# Reshaping a minibinder for a Janthinobacterium HMA domain

Target, an HMA domain-containing protein from Janthinobacterium: MQTARLNIIGMDHEGCADRLTGALEAVSGVATVCVSLARHGATVQFDERLASQERLLAAVNDAGFMGEASDEEQLPSCSGACGHCRH

Starting minibinder, 84 residues: QSEEEYYLRYEWGYRFNEARQELKRALEEGKISKEEAKRRAREILERHMKDFDENADTDDPKIKERVKRMFRRATNRMIERIDA

Predicted starting complex, target first:
Amino acid sequence: MQTARLNIIGMDHEGCADRLTGALEAVSGVATVCVSLARHGATVQFDERLASQERLLAAVNDAGFMGEASDEEQLPSCSGACGHCRH
Amino acid sequence: QSEEEYYLRYEWGYRFNEARQELKRALEEGKISKEEAKRRAREILERHMKDFDENADTDDPKIKERVKRMFRRATNRMIERIDA
Repeated sequence: MQTARLNIIGMDHEGCADRLTGALEAVSGVATVCVSLARHGATVQFDERLASQERLLAAVNDAGFMGEASDEEQLPSCSGACGHCRH
Repeated sequence: QSEEEYYLRYEWGYRFNEARQELKRALEEGKISKEEAKRRAREILERHMKDFDENADTDDPKIKERVKRMFRRATNRMIERIDA
């Protein structure tokens, strides 16, 4: 398993985050997806033998957004709870 | 990356992405060819990079170059997808 950290452009409401989550989860080999609208980002855990960061970025773009790999840790680790963040 | 750069990416990236999605819809509807779509994708890139260089609320050339690189990478990915 590997973790991809992505910066996402084009998300401006919860419907966008839900759409992106669904698009990333549909990629074969994806285990978990955590999308943060507030941070404009996503964290994805995936099987590197089935998926890749490039394939995840392609899925982001196909869903109607722009994605860039982040070289900074911007989101907490996902443990299976995603979507709406609490403080 | 600074908060300034983050919000510049979001603001200018959103407008750029809107133009890209309009183009993608035209291609998917069969209104333009793959070659025309690639030509228009490059025109969208050049127009938005020029507009960003001229009008973005930053003077930092490193921030400008990083935002423009985002535009170029997105365009290259789109063109590769058109050819796939």

The target offers a strand surface that includes I9, H40, M66 and E68, loops bearing D12 and G64, and a helix carrying L57, A58, N61 and D62. The binder meets this site with its first and third helices.

All structures and binding outcomes here are computed, not measured. Each variant is compared with its parent, the best design so far.

## 1. R9M+K24E+M70R

Problem: Does R9M+K24E+M70R weaken or strengthen predicted binding?

Solution: It weakens it, and no reliable pose emerges. The parent's M70, on helix 3, rests against target I9, M66 and E68. Arginine may bring charge too close to the two nonpolar residues, though either accompanying substitution could contribute.

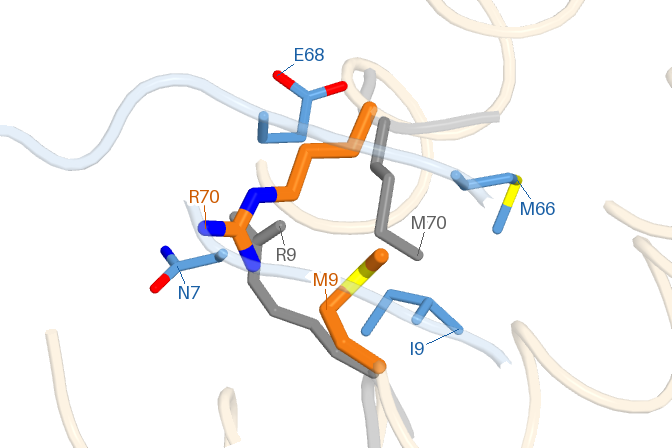
M70R and R9M overlaid on the parent's pose near target N7, I9, M66 and E68, with old side chains gray, new ones orange and target residues blue. Dashes in these pictures mark polar contacts in a single prediction; the discussion ignores those that don't recur across predictions.

## 2. Q1E+R73D+R77M

Problem: Does Q1E+R73D+R77M make the modelled binder stickier?

Solution: No, about equally sticky, so the parent stays. Binder position 1 loses its backbone hydrogen bond to target E72, and position 77 keeps target N61 but releases L57. Target E68 loses its salt bridge to binder R73 and gains one to R9, which may compensate.

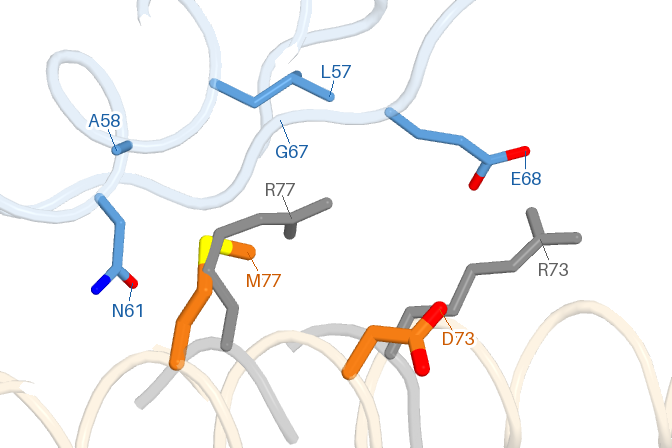
R77M and R73D near target L57, N61 and E68.

## 3. Q1S+R77L+E80K

Problem: Suppose we drop Q1S+R77L+E80K. Would we miss a better predicted binder?

Solution: Yes, it is predicted to bind better and becomes the parent. On helix 3, R77 lay against target L57 and N61, whereas leucine meets A58 and N61. A compact nonpolar side chain plausibly suits this helical patch. Binder S1 and K80 make no lasting contact, while R9 gains a salt bridge to target E68. No substitution can be credited alone.

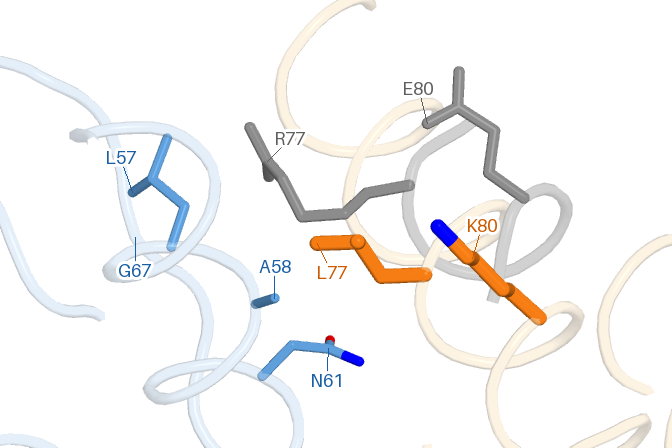
R77L and E80K near target L57, A58 and N61.

## 4. M70F

Problem: Does M70F weaken or strengthen predicted binding?

Solution: It strengthens it and is carried forward. In this parent, methionine leans on target I9; phenylalanine reaches I9, M66 and E68. The broad, rigid ring probably covers the strand surface more fully. Binder L77 also gains contact with target L57.

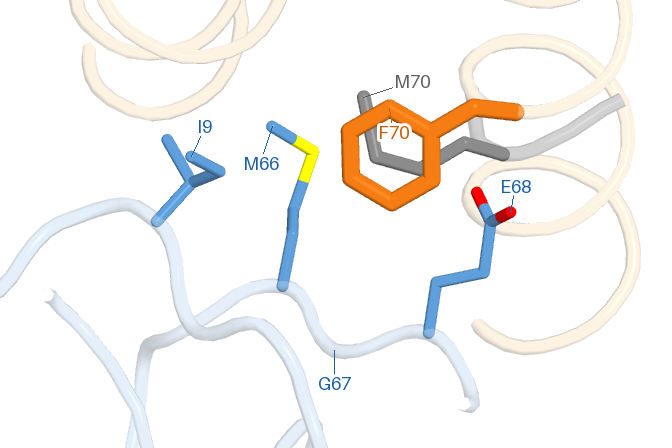
M70F beside target I9, M66, G67 and E68.

## 5. F16S

Problem: Is F16S expected to make the binder stickier?

Solution: No, far less sticky, with no dependable pose. Binder F16, on helix 1, sits against target M66. Small, polar serine probably cannot replace an aromatic ring's packing against methionine.

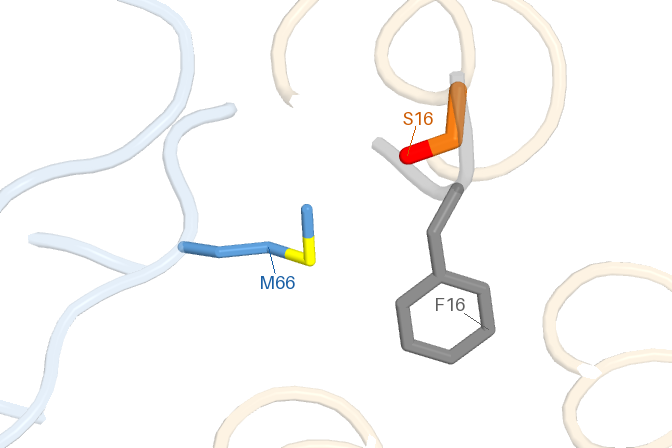
F16S beside target M66.

## 6. S2N+R20E+L77M

Problem: Would dropping S2N+R20E+L77M mean missing a better predicted binder?

Solution: No, predicted binding falls sharply and the pose becomes uncertain. The parent's R20 hydrogen-bonds to target N61 and lies against M66; glutamate shortens that side chain and reverses its charge. Flexible methionine may also fit target L57, A58 and N61 less snugly than leucine. Binder S2 has no lasting contact to lose, but the three effects cannot be separated.

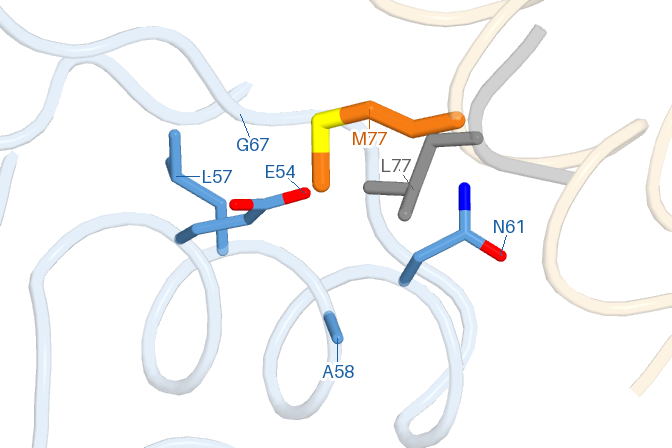
L77M near target L57, A58 and N61.

## 7. F70Q

Problem: Does F70Q weaken or strengthen computed binding?

Solution: It weakens it. Glutamine still touches target I9 and E68 but loses M66, suggesting that a narrow, polar side chain covers this patch less well than the ring.

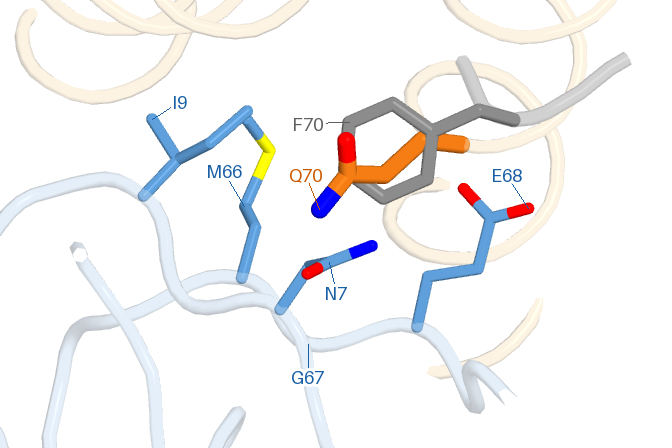
F70Q near target I9, M66 and E68.

## 8. E4R

Problem: Does E4R make the modelled binder stickier?

Solution: Yes, stickier, and this variant becomes the parent. Neither side chain, early in helix 1, touches the target consistently, although binder Y14 gains packing against target G10. Positive charge may complement the target's overall acidity, but direct contacts do not explain the gain.

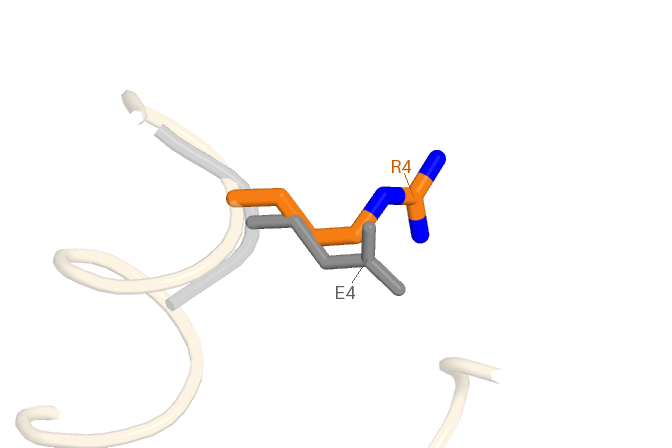
E4R, with no target residue near enough to draw.

## 9. M78Y

Problem: If we discard M78Y, do we lose a better predicted binder?

Solution: No, predicted binding is much worse. Binder M78 only grazes target N61, and tyrosine finds no steady partner. Binder Y6 loses packing against target H40, as does binder L77 against target A58. The bulky ring may disturb how helix 3 sits within the binder.

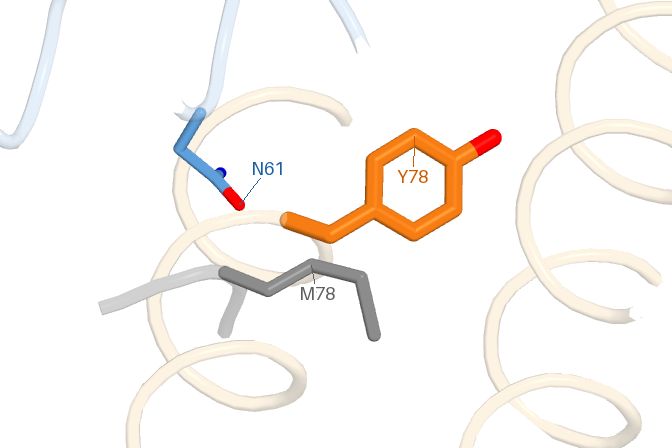
M78Y near target N61.

## 10. F70M

Problem: Does F70M weaken or strengthen predicted binding?

Solution: It weakens it greatly. Methionine retains target I9 and E68 but gives up M66 and G67, and binder L77 slips off target L57. This reversal of variant 4 supports the inference that the ring's breadth matters, beyond simply being nonpolar.

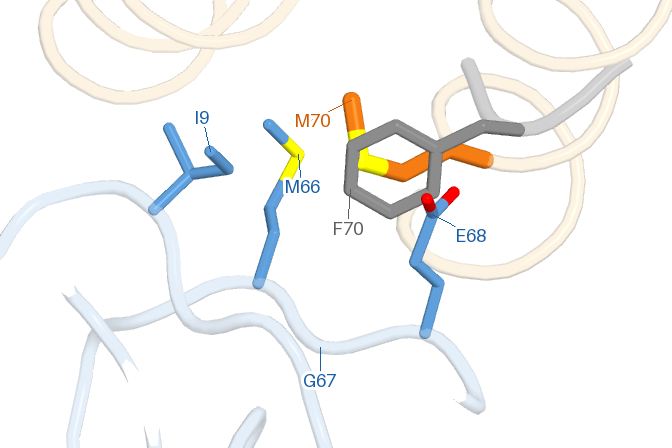
F70M beside target I9, M66, G67 and E68.

## 11. E11Y+K24L+F70M

Problem: Is E11Y+K24L+F70M predicted to make the binder stickier?

Solution: No, much less sticky. Binder position 70 again loses target M66 and G67. On helix 1, leucine cannot reproduce K24's hydrogen bond to the backbone of target N61, and the new tyrosine adds no stable contact. F70M alone could account for a large decline, and its companions do not rescue it.

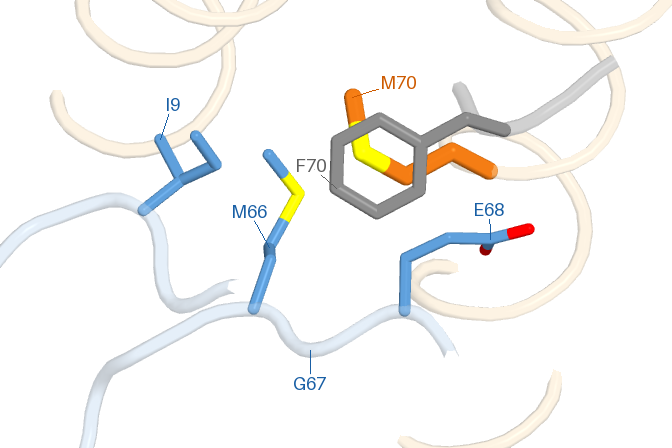
F70M in the combined variant, near target I9, M66, G67 and E68.

## 12. A74L

Problem: Suppose A74L leaves the panel. Would we miss a better predicted binder?

Solution: No, modelled binding declines steeply, with no trustworthy pose. Binder A74 tucks its methyl group against target M66. Leucine probably needs more room than this close approach of helix 3 allows.

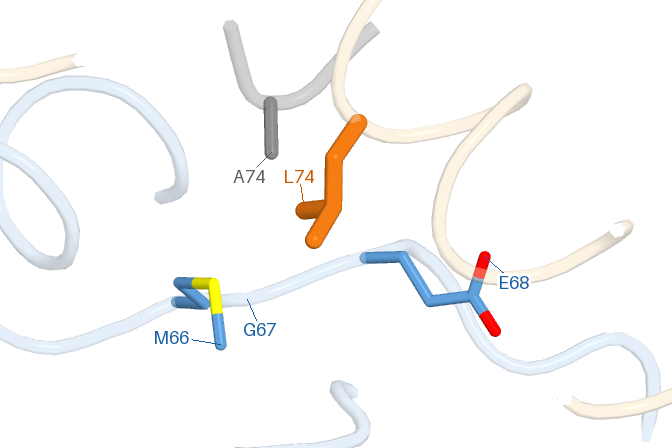
A74L beside target M66, G67 and E68.

## 13. Y10H

Problem: Does Y10H weaken or strengthen predicted binding?

Solution: Neither; it holds about steady, and the parent stays. Histidine, another polar ring, preserves this helix 1 position's contact with target H40 and adds I9. Binder Y14 gains a hydrogen bond to target H40, while binder F71 loses target M66. These shifts may cancel.

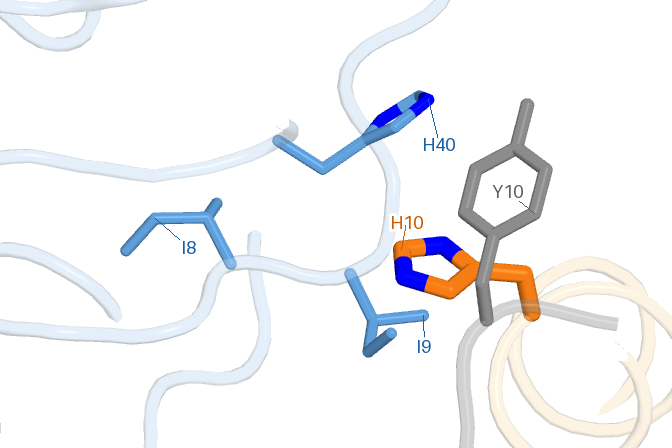
Y10H near target I8, I9 and H40.

## 14. Y10T+Q21L+L77W

Problem: Does Y10T+Q21L+L77W make the modelled binder stickier?

Solution: No, far less sticky, and its placement is unresolved. Threonine removes the ring facing target H40, leucine cannot supply glutamine's hydrogen bond to the backbone of target G64, and tryptophan may crowd the target helix. Any of these could be responsible.

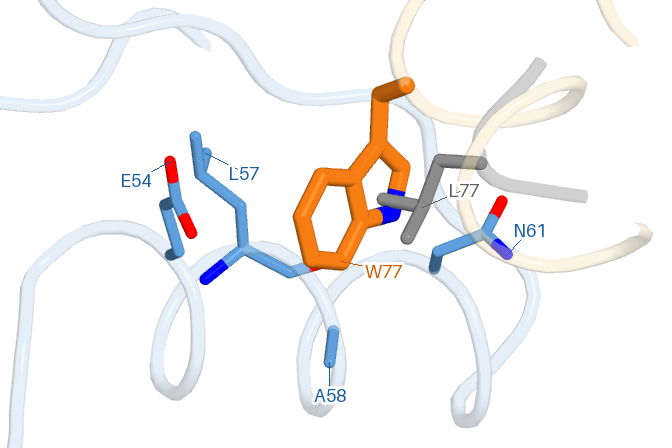
L77W near target E54, L57, A58 and N61.

## 15. K80Q

Problem: Would leaving out K80Q cost us a better predicted binder?

Solution: No, predicted binding declines. Binder K80 only brushes target E54, so neutral glutamine may forfeit a loose electrostatic attraction. Farther along the interface, binder F70 loses target G67 and binder F71 loses target M66, for no obvious reason.

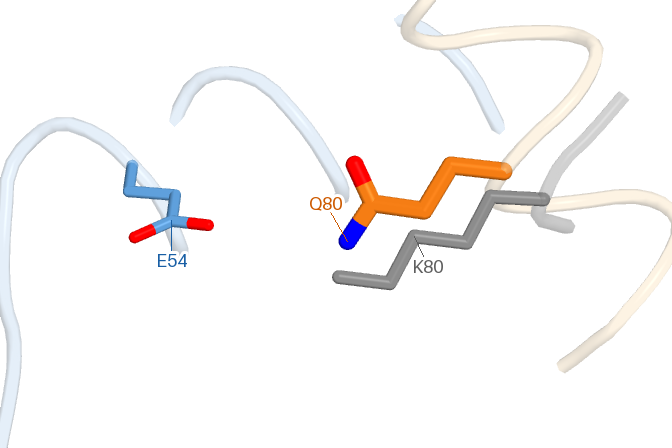
K80Q near target E54.

## 16. S1L+N17Q+R20Y

Problem: Does S1L+N17Q+R20Y weaken or strengthen computed binding?

Solution: It weakens it severely, leaving no convincing pose. Binder S1 has no regular partner, but N17 and R20 both touch target M66 and hydrogen-bond to the target's G64 backbone and N61, respectively. A longer amide and a rigid ring may spoil that geometry, though neither is tested alone.

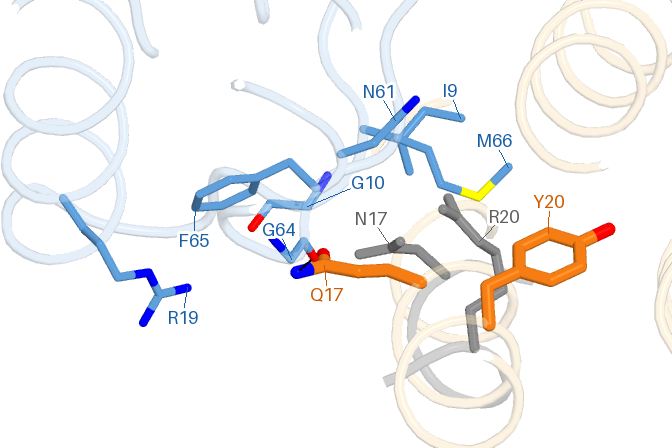
N17Q and R20Y near target N61, G64, F65 and M66.

## What this target wants

The best design carries Q1S+E4R+M70F+R77L+E80K. It is predicted to bind far better than the starting design, with a confidently modelled interface.

Final sequence: SSEREYYLRYEWGYRFNEARQELKRALEEGKISKEEAKRRAREILERHMKDFDENADTDDPKIKERVKRFFRRATNLMIKRIDA

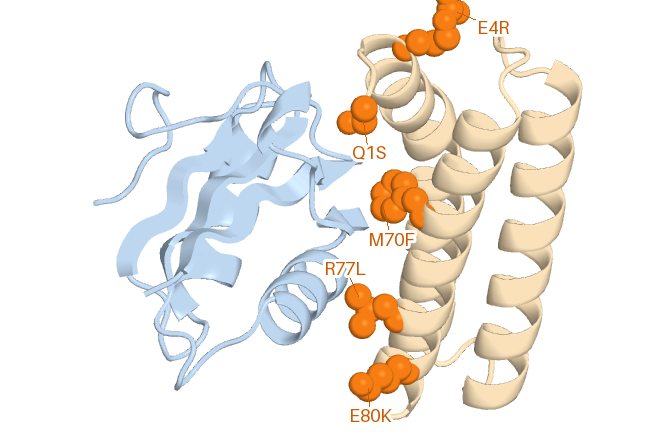
The final complex, with the target pale blue, the binder pale orange and side chains changed from the start as orange spheres.

The predictions favor surrounding target M66 with aromatic rings at binder positions 16 and 70 and a small alanine at 74. Leucine at binder 77 appears to suit target L57, A58 and N61, although it is never tested alone.

Around this center, the favored design keeps binder N17, R20, Q21 and K24 as hydrogen-bond donors to target N61 and G64, while binder R9 and R81 pair with target E68 and D62. Facing target H40, binder position 10 accepts tyrosine or histidine. Arginine at binder 4 and lysine at 80 are favored despite little direct contact.

The predictions argue against serine at binder 16, flexible replacements for the ring at 70, and added bulk at 74 or 78. Combinations that replace the hydrogen-bond donors of helix 1 also fare poorly.